Reading a helical face of FUBP1: an antibody Fv, one variant at a time

The surface at stake is a mostly helical face of far upstream element-binding protein 1 (FUBP1), a protein that binds single-stranded DNA. It mixes charge with grease. Glu31, Arg32, Lys61 and Glu71 offer charges, Gln28 and Gln64 offer polar side chains, and Leu29 and Met68 form a nonpolar patch.

The binder is an antibody Fv. Its residues carry the prefix H: (heavy chain) or L: (light chain), while residues without a prefix belong to the target. Numbers simply count along each chain shown. The structures are computer models, and every effect on binding is a prediction scored from those models, not a measurement.

Target: SMNAVQEIMIPASKAGLVIGKGGETIKQLQERAGVKMVMIQDGPQNTGADKPLRITGDPYKVQQAKEMVLELIRDQG

Starting design: VH: EVQLVQSGAEVKKPGESLKISCKGSGYTFTNNWIGWVRQMPGKGLEWMGIINPEDSGTRYSPSFQGQVTISADKSISTAYLQWSSLKASDTAMYYCARDYVSILLITSDIWGQGTMVTVSS VL: DIQMTQSPSTLSASVGDRVTITCRASQSVRRYLAWYQQRPGKAPKLLIYKASNLQSGVPSRFSGSGSGTEFTLTISSLQPDDFATYYCQHGNFLTTTGTFGQGTKVEIK

Backbone model:
């Protein structure tokens, strides 16, 4: 397959950490891992619900990106 | 078996140009960033910068920005470090290293054997 | 800028000794810290990543601990192959940082 698509669920309280000021963090995460990342914001806002992060790219890189994002949100206390 | 193999030692004069190479094998070269590290004689390790061979995206340590050029040719699985005009202070061992991507940490899991560059009049 | 300071700069030890090397960051680096070994005339080798994770193929006598600003590399029982220089490194892609400590040379007593 050319690309893989995976979604991981991000706690609402951590979405800002992943996106960063002005989208700077998510831009750098995409560059670091070599994937496309989109936080899915469709539907009601500010509900406290987990938000899907869609990761698209080479299957190996998507798996690495998933691990990287999960470590980022786990490491914030 | 994952390897990074660097070009041979260089003896140069000040003002000359130089391009040294780092060839990866045993893995998909475009899966990882490649970093460069300087070690001046008798001194410690200095991080110079990294490159993503997939798209040639490059980041430099502030101390090395504008001093060297890091580049890659993914078709031959090779990264390069290049000077347009060498100085005697560029005398050092230069290592390339594969960057481990699974976290935001810049961590070098595989290292080349080093290229000694000697610049003297 | 984040500076990484190792102590001691040089350490004399005998085979079998417990050796502890410290790395201090000028500001918090959380757990974004790695340790490397460099034997004389050789390229560096990764020992520990993310402060405490042992790299594959590294003997279990090596361990790392710490977070924030204080980190320790411990060799529980020094072996002949462990006489080398050890470096800590803080690397963070977001800040384009790859700073090494100045190194700790472990010498035979």
């Amino acid at each position: 397959s050319m690309n893989a698509v995976q979604e991981i669920m991000i706690p609402a309280s951590k979405a800002g950490l992943v996106i960063g000021k002005g989208g700077e963090t998510i831009k750098q995460l995409q560059e670091r891992a070599g994937v496309k990342m989109v936080m899915i914001q469709d539907g009601p806002q500010n509900t406290g619900a987990d938000k899907p992060l869609r990761i698209t790219g080479d299957p190996y890189k998507v798996q690495q990106a998933k691990e990287m994002v999960l470590e980022l949100i786990r490491d914030q206390g | 078996e994952v390897q990074l193999v660097q070009s041979g030692a260089e003896v140069k004069k000040p003002g000359e140009s130089l391009k040294i190479s780092c060839k990866g094998s045993g893995y998909t070269f475009t899966n990882n960033w490649i970093g460069w590290v300087r070690q001046m004689p008798g001194k410690g390790l200095e991080w110079m910068g990294i490159i993503n061979p997939e798209d040639s995206g490059t980041r430099y340590s502030p101390s090395f920005q504008g001093q060297v050029t890091i580049s890659a040719d993914k078709s031959i699985s090779t990264a390069y470090l290049q000077w347009s005009s060498l100085k005697a202070s560029d005398t050092a061992m230069y290592y390339c290293a594969r960057d481990y991507v699974s976290i935001l940490l810049i961590t070098s899991d595989i290292w080349g054997q080093g290229t000694m560059v000697t610049v003297s009049s | 800028d984040i500076q990484m300071t190792q102590s001691p700069s040089t350490l004399s030890a005998s085979v079998g000794d417990r050796v502890t090397i410290t790395c201090r960051a000028s500001q918090s680096v959380r757990r974004y810290l790695a340790w490397y070994q460099q034997r004389p005339g050789k390229a560096p080798k990764l020992l520990i990543y993310k402060a405490s994770n042992l790299q594959s193929g590294v003997p279990s006598r090596f361990s790392g601990s710490g977070s924030g600003t204080e980190f320790t590399l411990t060799i529980s029982s020094l072996q002949p192959d462990d006489f080398a220089t050890y470096y800590c490194q803080h690397g963070n892609f977001l800040t384009t940082t790859g700073t090494f400590g100045q190194g700790t040379k472990v010498e035979i007593k």

In the starting model, H:Asp99 forms a salt bridge with Arg32, H:Glu54 with Lys61, H:Arg59 with Glu31, and L:Lys50 with Glu71. H:Trp33 packs on Glu31 and Arg32, H:Leu104 on Leu29 and Met68, and L:Phe93 on Glu31 and Arg32. This design is the first baseline. Each variant below is built on the baseline of the moment and replaces it only if predicted to bind better.

Variant 1. Q: What do H:Glu54 to Phe, H:Tyr100 to Pro, H:Leu105 to Ser and L:Thr96 to Ser do together? H:Glu54 holds a salt bridge with Lys61, H:Tyr100 and H:Leu105 each make a backbone hydrogen bond to Arg32, and L:Thr96 has no steady contact.
A: Predicted affinity hardly moves, so the baseline stays. H:Phe54 packs on Lys61 in place of the salt bridge, and both backbone bonds persist. Packing may partly make up for the lost charge pair, though four edits at once cannot be separated.

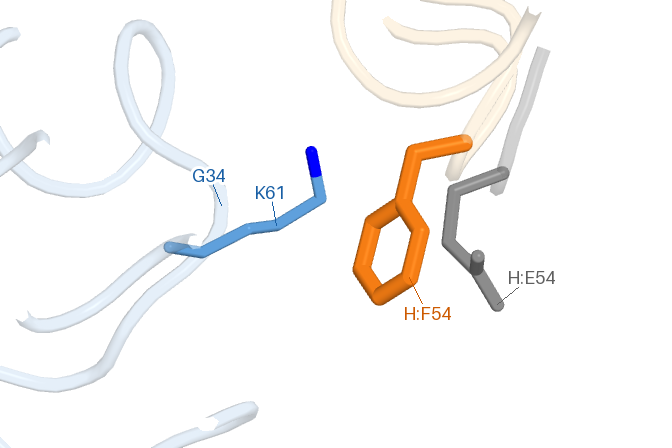
H:Glu54 to Phe beside Gly34 and Lys61, with the old side chain in gray, the new one in orange and target residues in blue. Only one of the repeated predictions is pictured each time, with dashes for its possible hydrogen bonds; a bond that most other predictions lack is treated as absent in the text.

Variant 2. Q: What does one extra methyl group do in H:Ser102 to Thr? The serine only grazes Gln64, Glu67 and Met68.
A: The edit is predicted to diminish binding, and the baseline is kept. H:Thr102 packs on Gln64, and L:Lys50 gains a salt bridge with Asp75 but also sits near the like-charged Arg74. Meanwhile H:Leu104 loses its packing on Leu29. That lost nonpolar contact may be the cost.

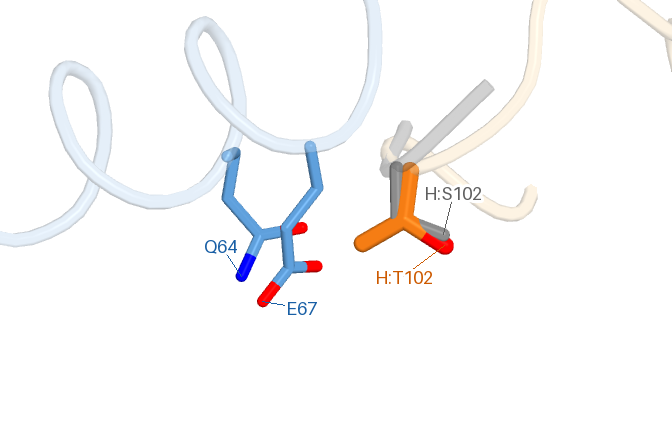
H:Ser102 to Thr, shown with Gln64 and Glu67.

Variant 3. Q: How does the loop respond to H:Val101 to Ser? The valine makes only slight contact with Arg32, Ala33, Gln64 and Met68.
A: Predicted affinity rises, and this variant becomes the baseline. H:Ser101 itself still makes only slight contact, with Arg32 and Met68, but its neighbor H:Ser102 now packs on Gln64. The contacts explain little of the gain; a smaller, more polar side chain may simply suit this spot.

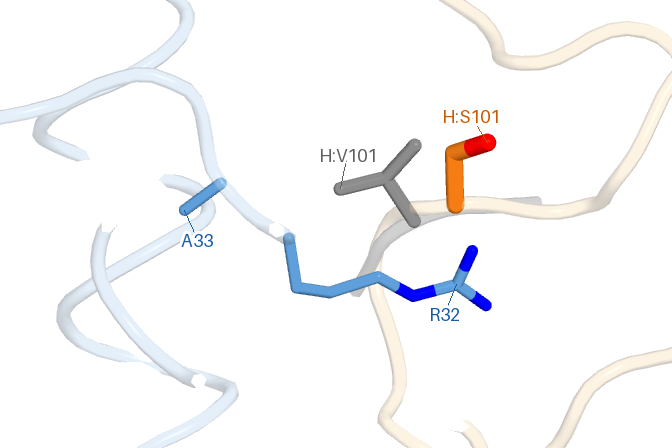
H:Val101 to Ser, shown with Arg32 and Ala33.

Variant 4. Q: Can the heavy-chain loop take H:Asp99 to Gly, H:Ser102 to Arg, H:Ile103 to Leu and H:Ile106 to Leu? H:Asp99 pairs with Arg32, H:Ser102 packs on Gln64, H:Ile103 packs on Glu71 and makes a backbone hydrogen bond to Arg32, and H:Ile106 scarcely meets Arg32.
A: Predicted affinity falls sharply, and the baseline stands. H:Gly99 has no steady contact. H:Arg102 packs on Ala33, Lys61 and Gln64, but lies close to the like-charged Lys61. H:Leu103 packs on Met68 and Glu71. The whole pose shifts, and H:Trp33 loses its packing on Glu31 and its hydrogen bond to the backbone of Arg32. Loss of the Arg32 charge pair is a plausible contributor, but the edits came as a group.

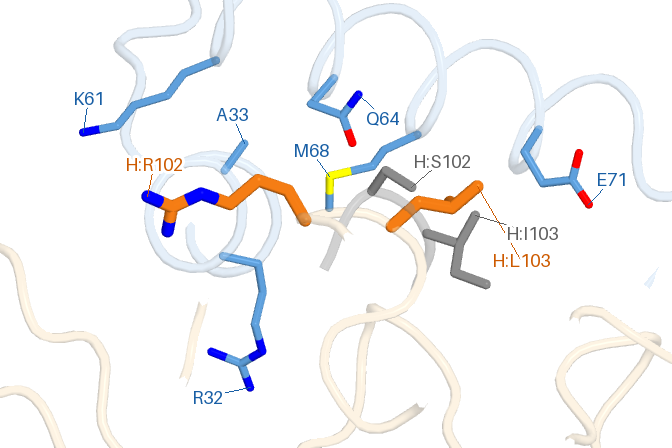
H:Ser102 to Arg and H:Ile103 to Leu, among Arg32, Ala33, Lys61, Gln64, Met68 and Glu71.

Variant 5. Q: What changes with H:Ile103 to Ser alone? The isoleucine packs on Glu71, and its backbone hydrogen-bonds to Arg32.
A: This edit is predicted to boost binding, and it is carried forward as the new baseline. The backbone bond remains, and H:Ser103 adds a hydrogen bond to Glu71. A small polar side chain probably suits an acidic neighbor better than a greasy one.

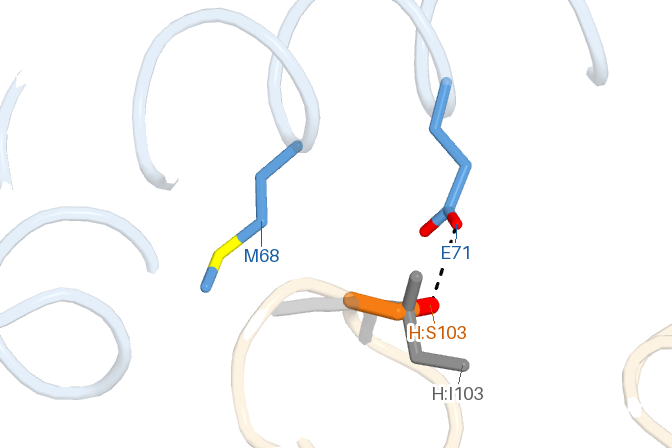
H:Ile103 to Ser, shown with Met68 and Glu71.

Variant 6. Q: What follows from H:Thr30 to Ile, H:Asn31 to His, H:Ser103 to Asp and H:Leu105 to Val? H:Thr30 makes a backbone hydrogen bond to Lys61, and H:Asn31 packs on Tyr60. H:Ser103 hydrogen-bonds to Glu71, and both it and H:Leu105 make backbone hydrogen bonds to Arg32.
A: A large drop in affinity is predicted, so the baseline is unchanged. The backbone bonds survive and H:His31 still packs on Tyr60, but the hydrogen bond to Glu71 is gone, as is the packing of H:Ser102 on Gln64. H:Asp103 would place negative charge near Glu71, a likely but unisolated penalty.

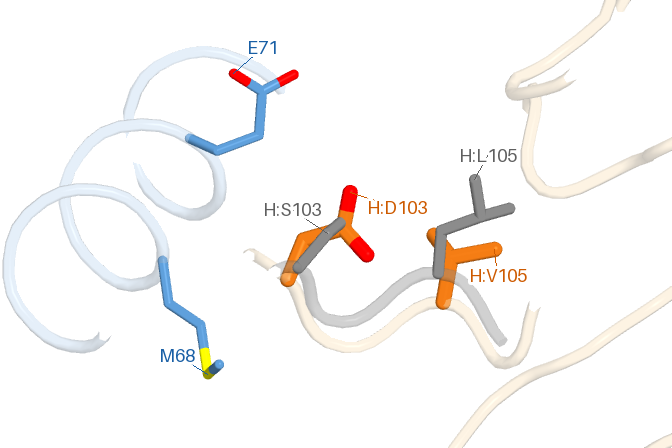
H:Ser103 to Asp and H:Leu105 to Val, shown with Met68 and Glu71.

Variant 7. Q: What if the loop becomes H:Ser102 to Asn, H:Ser103 to Gly and H:Leu104 to Thr, alongside L:Leu94 to Ile? H:Ser102 packs on Gln64, and H:Ser103 bonds to Glu71 and, through its backbone, Arg32. H:Leu104 packs on Leu29, Met68 and Leu72 with a backbone hydrogen bond to Glu71. L:Leu94 packs on Gln28 and also bonds to it through its backbone.
A: Binding is predicted to be far weaker, and the baseline holds. The model cannot place this variant reliably, so its new contacts cannot be read. Threonine is smaller and more polar than leucine, which may suit the nonpolar patch poorly, but no single edit can be blamed.

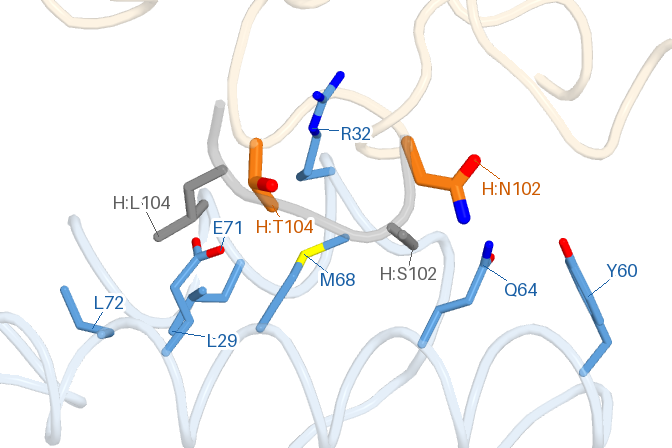
H:Ser102 to Asn and H:Leu104 to Thr, laid onto the earlier design's pose near Leu29, Arg32, Tyr60, Gln64, Met68, Glu71 and Leu72.

Variant 8. Q: How do H:Asp55 to Asn, H:Ser102 to Lys, H:Leu105 to Ser and L:Asn92 to Tyr fare together? H:Ser102 packs on Gln64, H:Leu105 makes a backbone hydrogen bond to Arg32, and the other two have no steady contact.
A: Predicted affinity goes up, and all four edits enter the new baseline. H:Lys102 still packs on Gln64, H:Ser105 keeps the backbone bond, and L:Tyr92 lightly meets Leu72. L:Tyr32 gains packing and a hydrogen bond with Asp75. The contacts do not show which edit matters most.

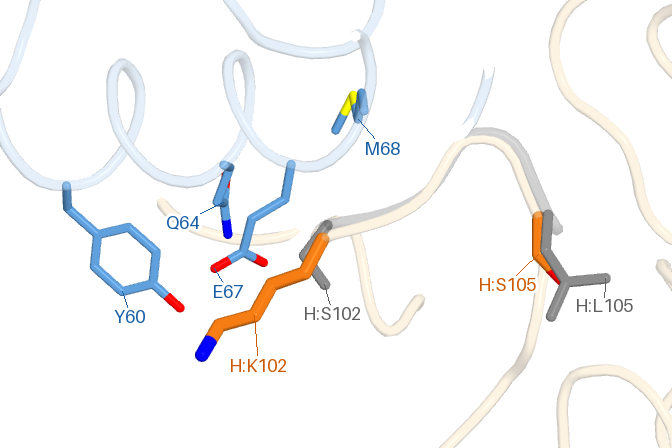
H:Ser102 to Lys and H:Leu105 to Ser, shown with Tyr60, Gln64, Glu67 and Met68.

Variant 9. Q: Does a side chain at H:Gly57 to Val matter? The glycine has no steady contact.
A: No real change is predicted, and the baseline stays. H:Val57 packs on Glu31 while L:Phe93 stops doing so, which looks like an even trade.

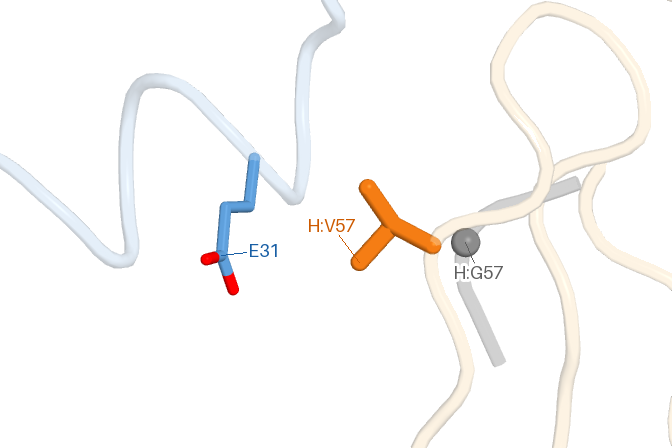
H:Gly57 to Val, shown with Glu31.

Variant 10. Q: What does H:Asn52 to Ser do, given that the asparagine only brushes Glu31?
A: Predicted binding is about level, so the edit is not kept. H:Ser52 has no steady contact. H:Asn55 gains a hydrogen bond to the backbone of Glu31, while L:Phe93 loses its packing there and L:Leu94 its backbone bond to Gln28. Gains and losses may roughly cancel.

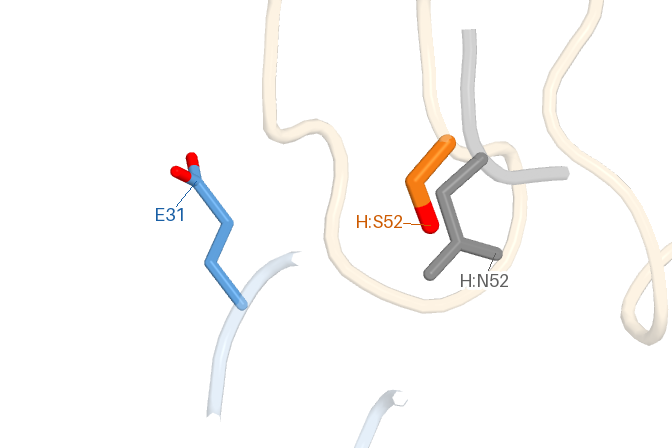
H:Asn52 to Ser, shown with Glu31.

Variant 11. Q: Does charge help in H:Tyr100 to Arg? In the current baseline the tyrosine has no steady target contact.
A: The prediction barely shifts, and the baseline remains. H:Arg100 finds no steady contact either. The hydrogen bond from H:Ser103 to Glu71 and the packing of L:Tyr32 on Asp75 both drop out of the model, yet without a clear predicted cost.

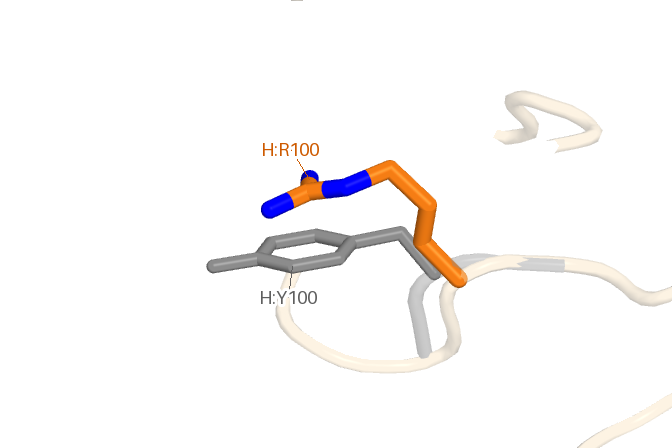
H:Tyr100 to Arg, with no target residue close enough to be drawn.

Variant 12. Q: What comes of L:Thr97 to Ser, at a position with no steady contact?
A: Predicted affinity is essentially unchanged, and the baseline is retained. L:Ser97 also stays clear of the target. Elsewhere, L:Arg30 hydrogen-bonds to the backbone of Asp75 and packs on Gln76, while L:Tyr32 loses its packing on Asp75. A small edit away from the target would be expected to matter little.

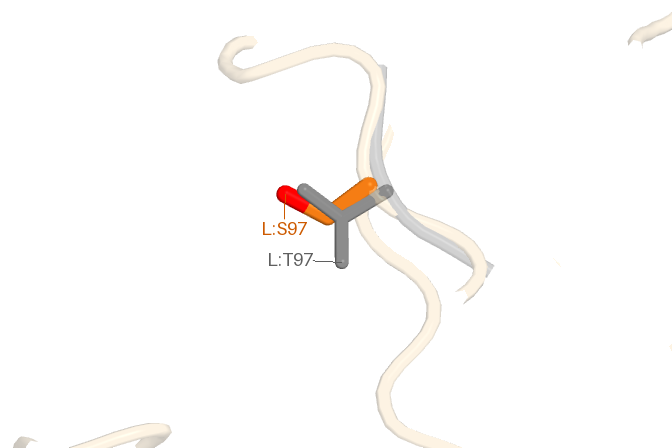
L:Thr97 to Ser, with no target residue close enough to be drawn.

Variant 13. Q: Would a greasy side chain do more at the same heavy-chain position, H:Asn52 to Leu? The asparagine has only its slight contact with Glu31.
A: Again the predicted effect is negligible, and the baseline stays put. H:Leu52 lightly meets Glu31, Gly34 and Lys61, and H:Glu54 now packs on Lys61. With serine also neutral here, the position seems to carry little of the binding.

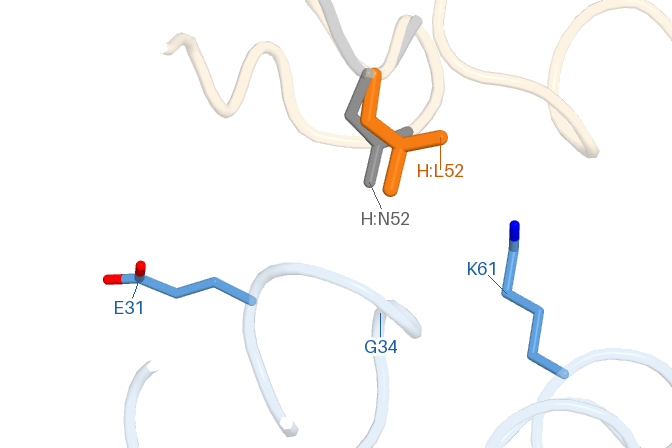
H:Asn52 to Leu, shown with Glu31, Gly34 and Lys61.

Variant 14. Q: Can one basic residue stand in for another in H:Arg59 to Lys? The arginine pairs with Glu31 and hydrogen-bonds to Gln28.
A: Predicted binding is about the same, and the baseline keeps its arginine. H:Lys59 holds the salt bridge but loses the bond to Gln28. Positive charge may be the more important feature.

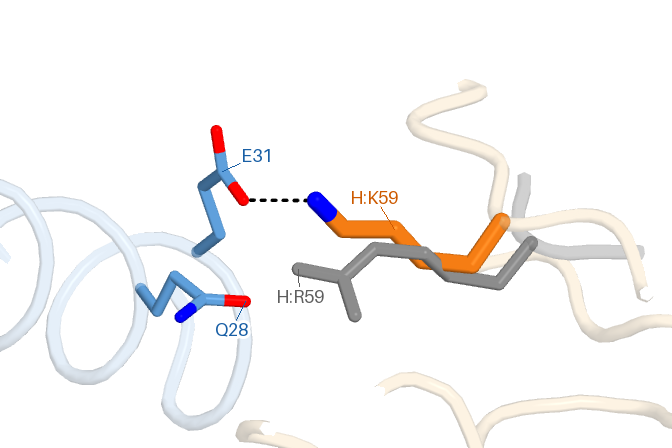
H:Arg59 to Lys, shown with Gln28 and Glu31.

Variant 15. Q: What do H:Ile50 to Ser, H:Ser105 to Trp, L:Arg30 to His and L:Phe93 to Asp do as a set? H:Ile50 scarcely meets Arg32, H:Ser105 makes a backbone hydrogen bond to Arg32, L:Arg30 lightly touches Asp75 and Gln76, and L:Phe93 packs on Gln28, Glu31 and Arg32.
A: The set is predicted to diminish binding severely, and the baseline survives. H:Trp105 keeps the backbone bond and packs on Glu71, and L:His30 packs on Gln76, but H:Ser50 and L:Asp93 have no steady contact. H:Leu104 also loses Met68 and Leu72. Swapping a broad aromatic ring for a negative charge near Glu31 is a likely part of the problem, though not an isolated one.

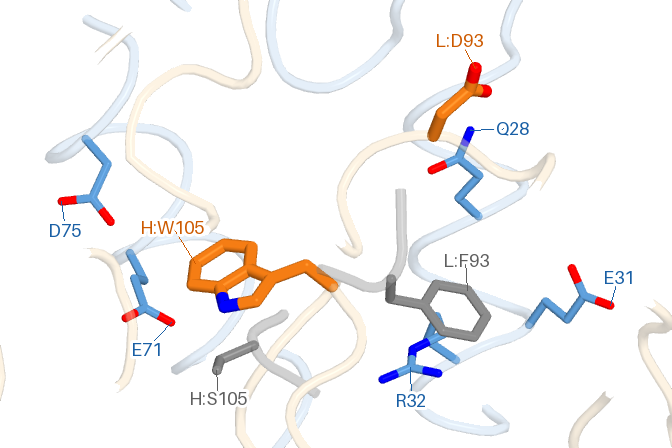
H:Ser105 to Trp and L:Phe93 to Asp, among Gln28, Glu31, Arg32, Glu71 and Asp75.

Variant 16. Q: What is the effect of H:Glu54 to Asp, H:Arg59 to His, H:Leu104 to Arg and H:Ser105 to His? H:Glu54 pairs with Lys61, and H:Arg59 with Glu31 and Gln28. H:Leu104 packs on Leu29, Met68, Glu71 and Leu72 with a backbone bond to Glu71, and H:Ser105 makes a backbone bond to Arg32.
A: Predicted affinity falls, and the baseline is unaltered. H:Asp54 keeps its salt bridge, H:His59 still meets Glu31, and H:His105 keeps the backbone bond. H:Arg104 reaches Gln28 and packs on Leu29 and Met68, but loses Leu72 and Glu71. A charged side chain probably suits this nonpolar patch less well, with the usual caution about grouped edits.

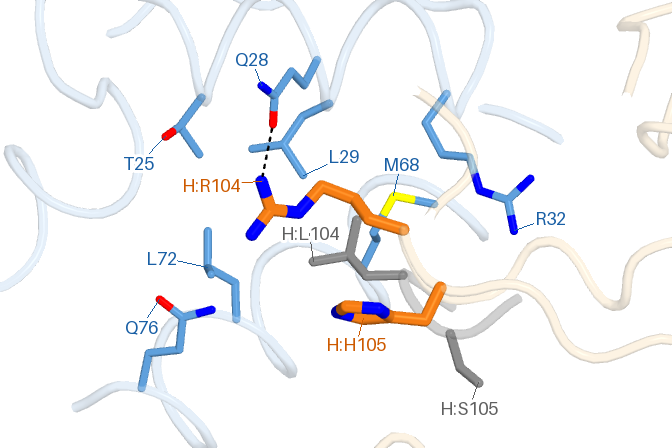
H:Leu104 to Arg and H:Ser105 to His, among Thr25, Gln28, Leu29, Arg32, Met68, Leu72 and Gln76.

Variant 17. Q: What does H:Asp99 to Trp do by itself? The aspartate forms a salt bridge with Arg32.
A: A steep loss of affinity is predicted, so the baseline keeps its aspartate. H:Trp99 has no steady contact, and the backbone bond from H:Ser105 to Arg32 also disappears. Tryptophan has no negative charge to offer Arg32, the likeliest reason for the drop.

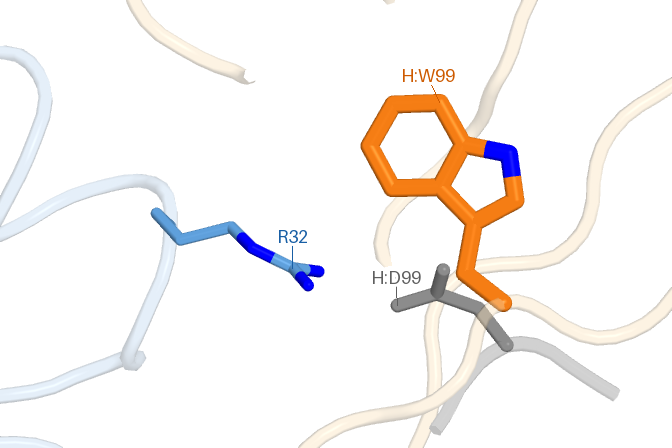
H:Asp99 to Trp, shown with Arg32.

Variant 18. Q: How much rides on the ring in L:Tyr32 to Ser? The tyrosine packs on and hydrogen-bonds to both Glu71 and Asp75.
A: Surprisingly little, by prediction: affinity stays about where it was, and the baseline is not replaced. L:Ser32 makes no steady contact at all. The lost contacts look busy in the model but seem to add little.

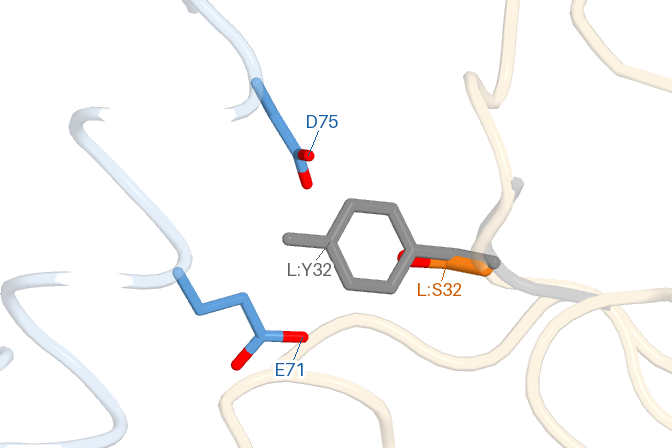
L:Tyr32 to Ser, shown with Glu71 and Asp75.

The best design overall is therefore variant 8, which also carries the edits from variants 3 and 5. It is predicted to bind far better than the starting design.

Final design: VH: EVQLVQSGAEVKKPGESLKISCKGSGYTFTNNWIGWVRQMPGKGLEWMGIINPENSGTRYSPSFQGQVTISADKSISTAYLQWSSLKASDTAMYYCARDYSKSLSITSDIWGQGTMVTVSS VL: DIQMTQSPSTLSASVGDRVTITCRASQSVRRYLAWYQQRPGKAPKLLIYKASNLQSGVPSRFSGSGSGTEFTLTISSLQPDDFATYYCQHGYFLTTTGTFGQGTKVEIK

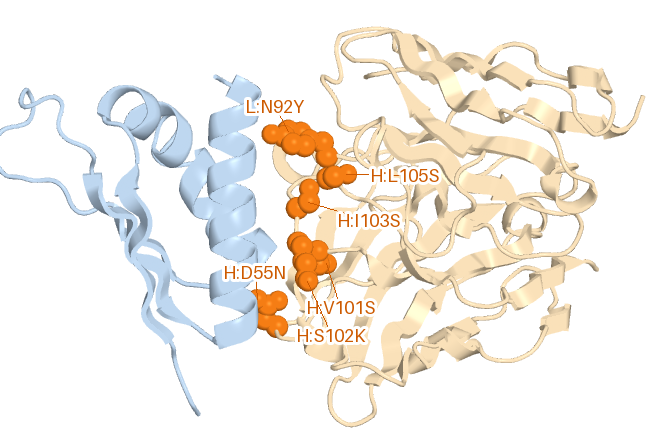
The whole final complex, with the target in pale blue, the binder in pale orange and the side chains that differ from the start as orange spheres.

What does this target want from a binder? The predictions favor a negative charge facing Arg32. H:Asp99 supplies it, and replacing it alone with tryptophan is costly. They also favor a nonpolar side chain at H:104 against Leu29, Met68 and Leu72, since threonine and arginine both appear in weakened variants, though always with other edits. An aromatic ring at L:93 looks worth keeping, with the same caveat.

Beside Glu71, the small polar H:Ser103 is favored over isoleucine, while aspartate and glycine there appear only in losing groups. Serine is also favored over valine at H:101. At H:102, lysine belongs to a winning group, threonine alone is unfavorable, and arginine and asparagine sit in losing groups, so positive charge by itself is no guarantee. At H:59, either arginine or lysine can face Glu31.

H:52, H:57, H:100, L:32 and L:97 tolerate the edits tried, so they are places to adjust other properties, not obvious sources of affinity. What the predictions advise against is removing the charge that meets Arg32, adding negative charge near Glu31 or Glu71, and putting polar or charged side chains against the nonpolar patch.